# Editing a helical minibinder against a sand fly globin

A methionine on one of the target's helices sits in the middle of this binding site, with a proline-containing loop and several arginines nearby. The target is a globin domain-containing protein from Phlebotominae, the sand flies, and its sequence may represent just one domain. The binder is a 67-residue minibinder that meets it with two helices.

Target sequence: MPSLTPEQIEIVKCTWECVAKAPEDSGVAILLRFFEKYSHNQKYFPFRNVPFDELKDNSMFRSHGGRVIAVFQKSVDALSTNDPMGTLQEIWTEIAKTHFRRHIKQESFNELQEVILEILTAACNLNEEQQTAWTVTLAIIFEIIRKELDCLAE

Starting binder: MLTRAERLRRRLMRDARRNARRFRRKVGDSPEGRAEYRDYVEDALEWIREAVEEVAAEEAAEEEEQQ

This is the structural model for those sequences.
Amino acid sequence: MPSLTPEQIEIVKCTWECVAKAPEDSGVAILLRFFEKYSHNQKYFPFRNVPFDELKDNSMFRSHGGRVIAVFQKSVDALSTNDPMGTLQEIWTEIAKTHFRRHIKQESFNELQEVILEILTAACNLNEEQQTAWTVTLAIIFEIIRKELDCLAE
Amino acid sequence: MLTRAERLRRRLMRDARRNARRFRRKVGDSPEGRAEYRDYVEDALEWIREAVEEVAAEEAAEEEEQQ
């Protein structure tokens, strides 16, 4: 598994500011694209019976978008700690556990990983180096999730 | 004055009631439908409780830092 260089950490922290300016709207954009592209994922949420065109104004949906961004904010902040990998492990192991209890599978996380990179790239106009830094970051995060889901399934 | 967590709860409950009415119409009045409806409502209320508790914990931590 690749690791982040100090240069890549700085890229991730700097480019994240684009999202941090409007966290709820950014989370909403990611989730709208997620459910547009992979609609089977909506079934895991209390807003599963809300029509797609009403989601953006649904407060449960918007709140979930903000919560997703809050976890990524903690993850970006973790990159500046004394133990970035240990901190990411703590954060994302807990996310994996809560989602496992709701029967959410690795496929859904893989789909979300793709959508996050797509939306960040488009909304923040990421160049190739910035996309690479985020690809490495997301790979680290989603590998933590995969390992924990595999462990819980045993 | 309502706290951030209390304002969130009110918004989430309003939408949850609307979603629940929609689900109630979908599953119908059979014993099986009523059971599905109850499970849906319990899941939605638990989801709301979790979301609101996160905001309340953030508010409590912010108040502690200011002291």

All structures and binding outcomes here are computational predictions, and none has been measured experimentally.

At the start, the binder's first helix lays L12 against target S59 and M60, hydrogen-bonds to S59 through R11 and D15, and reaches target N49 with R22, F23 and K26. On the second helix, W47 and I48 contact target M60, Y40 meets the loop at target P46 and R48, and D43, E50 and E54 pair with target arginines. Each variant is built on the best design so far and compared with it. Edits always refer to the binder.

## M1G + I48V

With M1G + I48V, the modelled interaction gets stronger. Binder I48, on the second helix, rests against target M60; the smaller valine only grazes it, while binder A16 gains contact with that methionine. Removing a methyl group may let the helices settle differently around M60. Position 1 stays off the target, but the pair cannot be separated for credit. Both edits are carried forward.

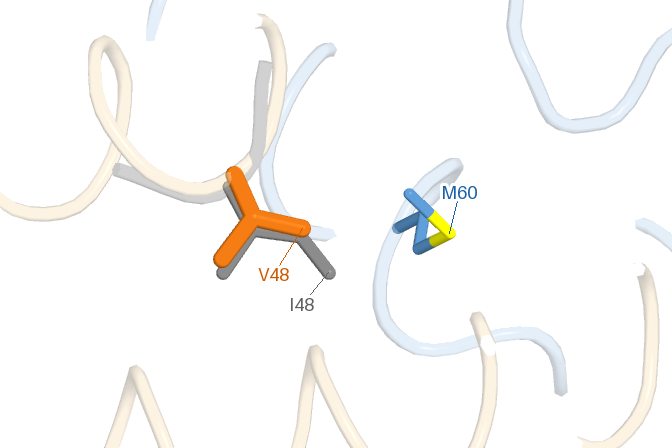
I48V beside target M60, with the old side chain in gray, the new one in orange and target residues in blue. The close-ups each come from a single predicted structure, whose polar contacts are dashed; only those that persist from model to model count as bonds in the text.

## R18E + E46K

R18E + E46K is strongly disfavored by the calculation. Binder position 18, on the first helix, trades a faint contact with target E54 for one with S59, and binder R22 loses its packing against target N49 and P51. On the second helix, K46 brings a positive charge near target R101 and R102, where glutamate had lightly touched R102. Both reversals plausibly spoil the charge match, and neither is kept.

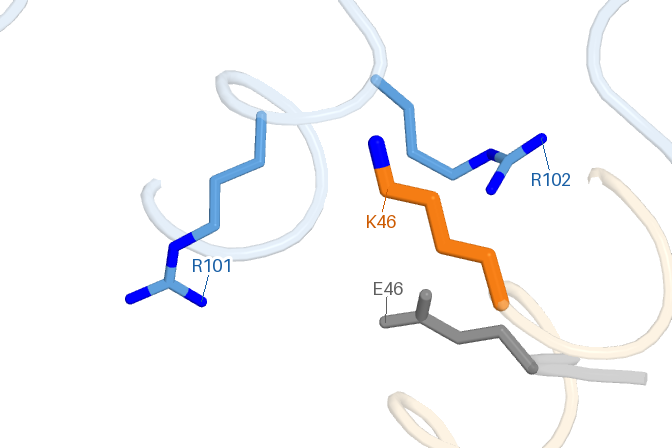
E46K with target R101 and R102.

## L12I + R22K

L12I + R22K ranks about level with the best design so far. Isoleucine preserves leucine's contacts with target S59 and M60. Lysine at 22 gives up arginine's packing against target N49 and P51, and its salt bridge to target E54 fades to a brush. The contacts do not explain why these losses cost so little. The pair is not adopted.

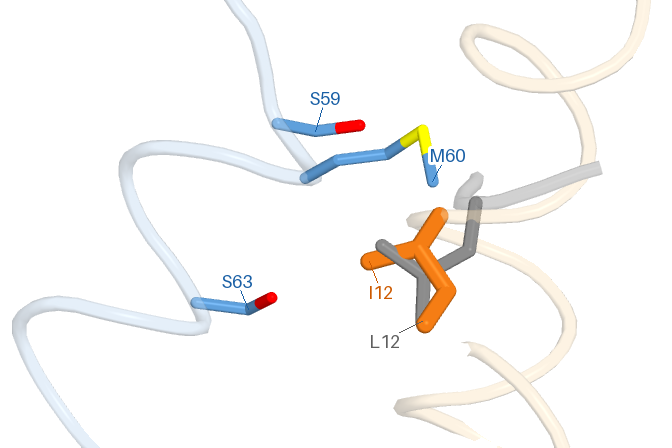
L12I with target S59, M60 and S63.

## V48N

V48N is predicted to bind worse. Asparagine, like valine, only skims target M60, but binder W47 loses that methionine and contacts target F45 and R102 instead. A polar amide probably suits this nonpolar neighborhood poorly and may unsettle the adjacent tryptophan. Valine stays.

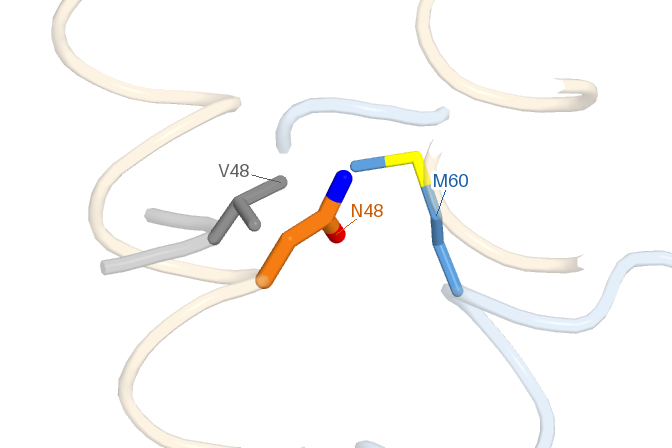
V48N beside target M60.

## K26T

K26T leaves the modelled interaction essentially unchanged. Late in the first helix, the shorter threonine cannot hold lysine's hydrogen bond to target N49. Binder N19 gains a hydrogen bond to target N58, while binder D15 slips off M60. The lysine's bond appears dispensable, though the edit is not kept.

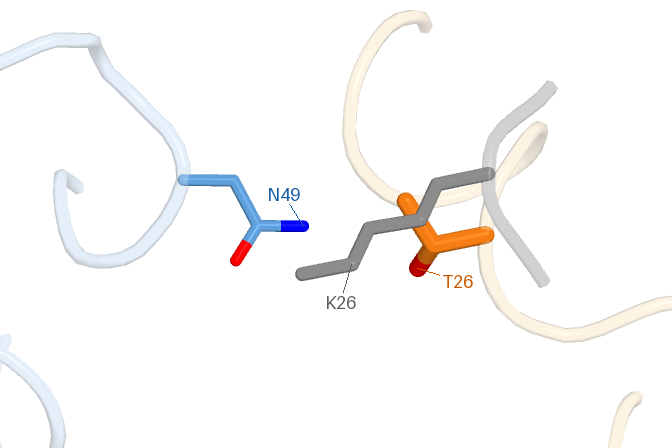
K26T beside target N49.

## A16G + E54G

The A16G + E54G variant underperforms in silico. Glycine at 16 removes the methyl group that meets target M60, and glycine at binder position 54 removes the salt bridge to target R67. Glycine also tends to destabilize helices, so lost contacts, looser helices or both could be responsible. Both edits are dropped.

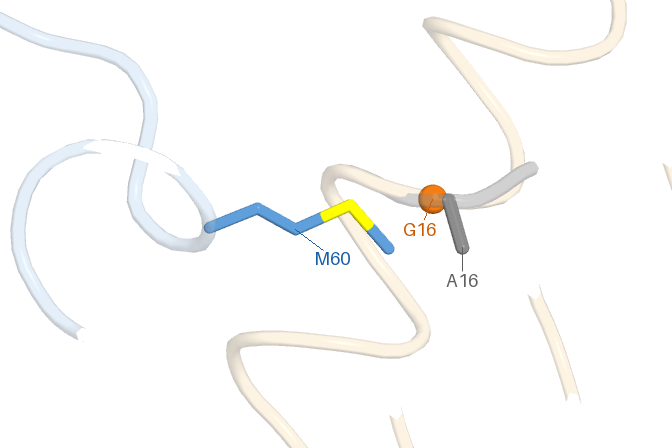
A16G beside target M60.

## Y40F

Y40F ranks higher. Tyrosine, on the second helix, hydrogen-bonds to the backbone of target P46 and leans against P46 and R48. Without the hydroxyl, the ring lies against target R48 and N49. Binder N19 gains a backbone hydrogen bond with N49, while binder F23 and K26 lose their contacts with it. The target loop may fit a plain ring more comfortably than one held by a hydroxyl. F40 joins the best design so far.

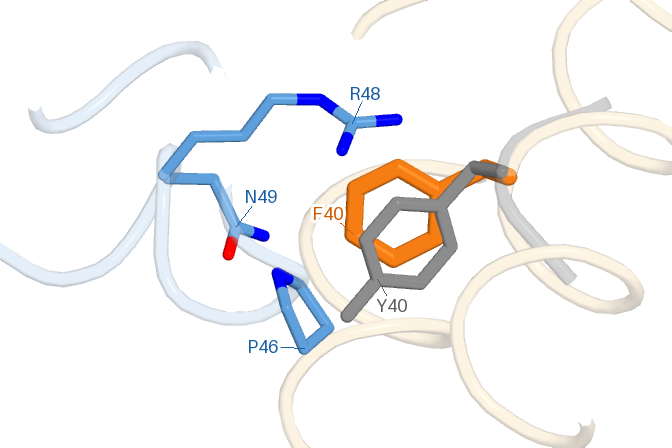
Y40F with target P46, R48 and N49.

## W47F

W47F makes no clear difference to predicted binding. In the middle of the second helix, phenylalanine retains tryptophan's contacts with target P46, M60 and H64 and adds the target's own F47. Binder N19 loses a hydrogen bond to the P46 backbone. Either aromatic ring seems able to fill this space, and tryptophan remains.

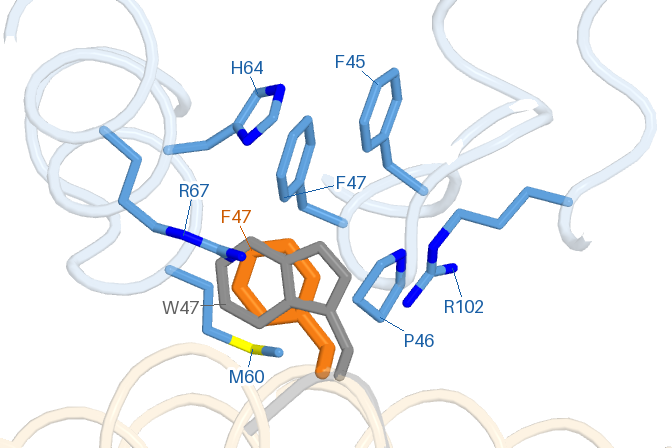
W47F among target F45, P46, F47, M60 and H64.

## F40L + D43Q

With F40L + D43Q, the modelled interaction gets much weaker. Leucine contacts target P46 in place of R48 and N49. Aspartate at 43 forms salt bridges with target R48 and R102; neutral glutamine substitutes hydrogen bonds to R48 and the Y44 backbone, plus contact with P46. Binder A16 also leaves target M60. New hydrogen bonds apparently cannot make up for losing the ring and the charge together. Neither edit is retained.

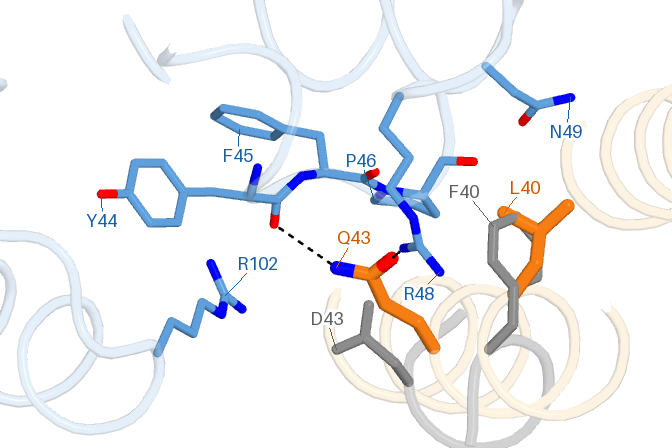
F40L + D43Q with target Y44, P46, R48, N49 and R102.

## D15E

The calculation is indifferent to D15E. Aspartate, on the first helix, hydrogen-bonds to the side chain and backbone of target S59. The longer glutamate keeps the backbone bond and reaches target N58, but hydrogen bonds from binder R11 and N19 disappear. This looks like an even exchange, and D15 stays.

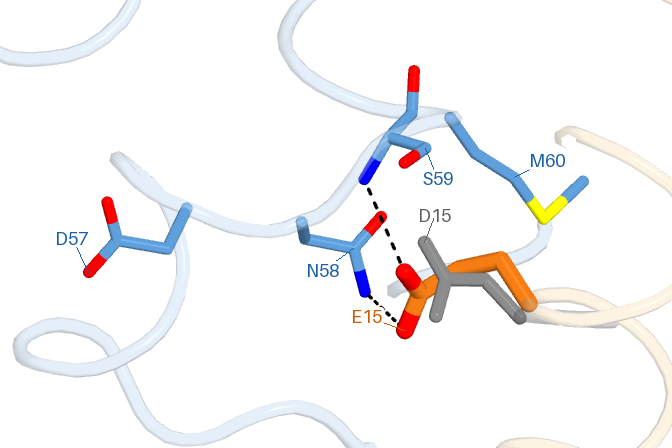
D15E with target N58, S59 and M60.

## L12Y + E54M

L12Y + E54M ranks far lower. The complex is not placed reliably, so the new contacts cannot be read. Tyrosine may be too bulky for leucine's spot against target S59 and M60, and methionine cannot reproduce the salt bridge from binder E54 to target R67. Both explanations are conjecture, and the pair is discarded.

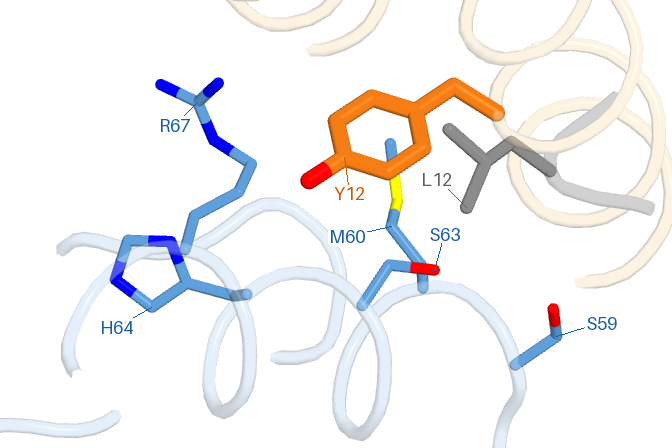
L12Y with target S59, M60, S63, H64 and R67.

## W47M + E64A

W47M + E64A is disfavored by the calculation. Methionine contacts target F45, P46 and M60 but misses H64, which both aromatic side chains reach. Binder F40 and A44 gain contact with target P46. Binder position 64 is away from the interface, so the missing ring is the likelier cause, although it is not tested alone. Neither edit goes forward.

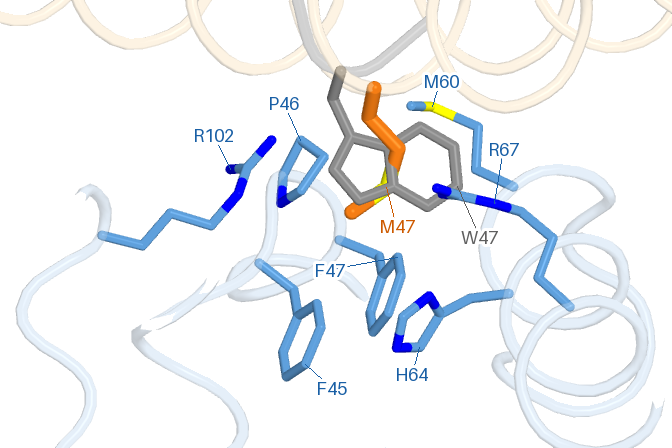
W47M among target F45, P46, M60 and H64.

## K26E

K26E outperforms the best design so far in silico. The lysine has had no lasting target contact since Y40F, and glutamate merely brushes target N49; elsewhere, binder D15 gains contact with target N58. These small changes hardly explain the result. A negative charge may suit the arginine-bearing site, or ease repulsion within the binder's very basic first helix. E26 is carried forward.

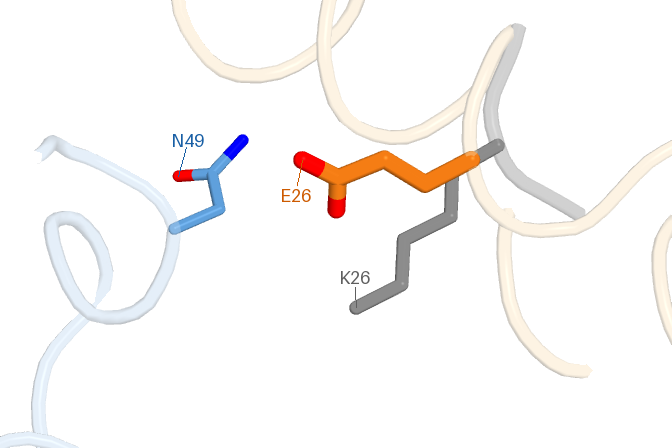
K26E beside target N49.

## W47F + V55A

For W47F + V55A, predicted binding holds steady. Phenylalanine again meets target P46, F47, M60 and H64, and binder position 55 makes no lasting contact as either valine or alanine. The result agrees with W47F alone, and the pair is not kept.

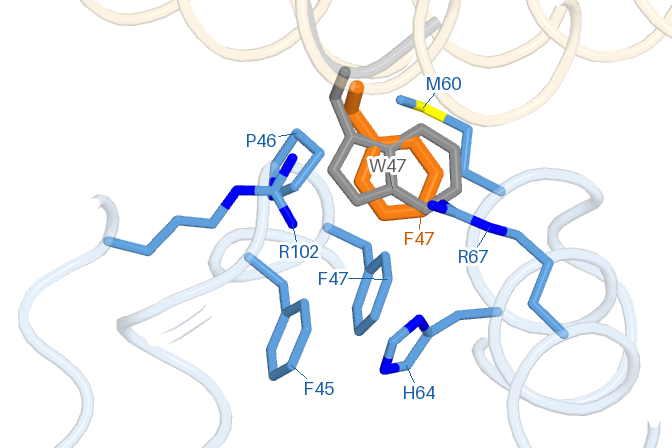
W47F in this variant, with target P46, F47, M60 and H64.

## W47F + E63R

W47F + E63R ranks neither higher nor lower. The ring makes the same contacts as before, and the charge reversal at binder position 63 lies off the interface. Binder D15 loses touch with target M60, and binder R22 with target P51, at no evident cost. The best design so far stands.

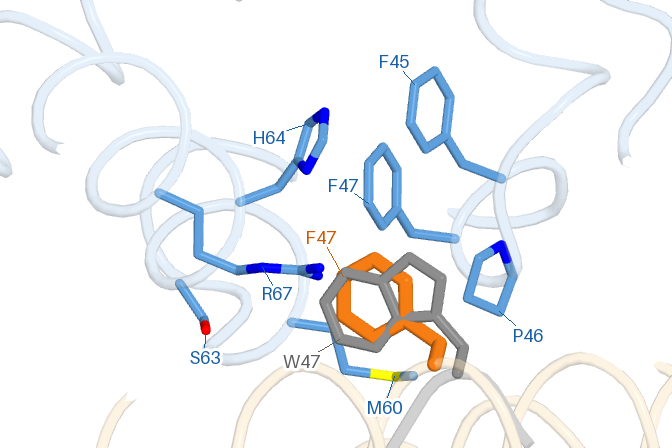
W47F with target P46, F47, M60, S63 and H64.

## D15E + E26I

D15E + E26I is predicted to bind worse. Glutamate at 15 again hydrogen-bonds to target N58 and the S59 backbone, while isoleucine at 26 only brushes target N49. Binder F40 shifts from N49 to target P46. Since D15E alone was neutral in an earlier design, suspicion falls on the lost charge at 26, though this variant does not isolate it. Both edits are set aside.

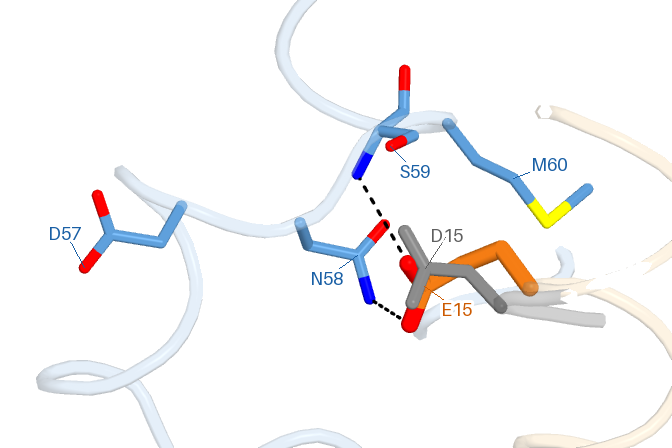
D15E in this variant, with target D57, N58, S59 and M60.

## T3S

T3S has no appreciable effect on the ranking. Neither side chain engages the target from the binder's N-terminal loop. Binder N19 gains a hydrogen bond to target N58, while binder R22 loses its bond to the N49 backbone and D15 leaves M60. Such distant shifts may just be variation between models. Threonine stays.

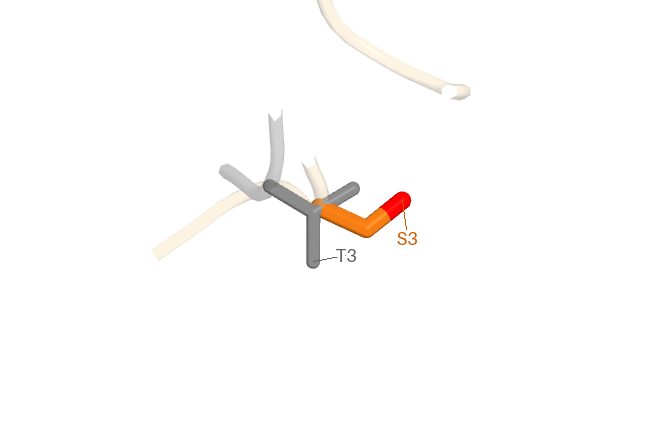
T3S, with no target residue close enough to be drawn.

## The resulting design

The overall best carries M1G + K26E + Y40F + I48V. It is predicted to bind far better than the starting design, and its interface is modelled with confidence.

Final binder: GLTRAERLRRRLMRDARRNARRFRREVGDSPEGRAEYRDFVEDALEWVREAVEEVAAEEAAEEEEQQ

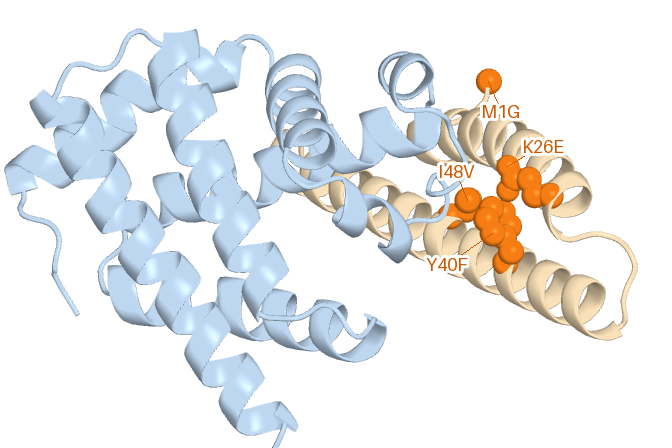
The whole final complex, with the target in pale blue, the binder in pale orange and side chains that differ from the start as orange spheres.

## What this target wants

The predictions favor a nonpolar surround for target M60: leucine or isoleucine at binder position 12, alanine at 16, valine at 48, and tryptophan or phenylalanine at 47, where a ring also reaches target P46 and H64. At binder position 40 they favor phenylalanine over tyrosine, lying against target R48 and N49.

Around this core, the favored design sets acids against the target's arginines, with binder D43 facing R48, E50 facing R102 and E54 facing R67. Either aspartate or glutamate at binder position 15 can hydrogen-bond to target S59, and glutamate is preferred at 26 despite little direct contact. Binder N19 and R22 hold the loop around target N49, though lysine at 22 is tolerated alongside L12I.

The calculations argue against asparagine at binder position 48. On the evidence of paired edits only, they also discourage glycine in the contacting helices, tyrosine at 12, losing the ring at 40 or 47, removing the acid at 26, 43 or 54, and reversing the charges at 18 and 46.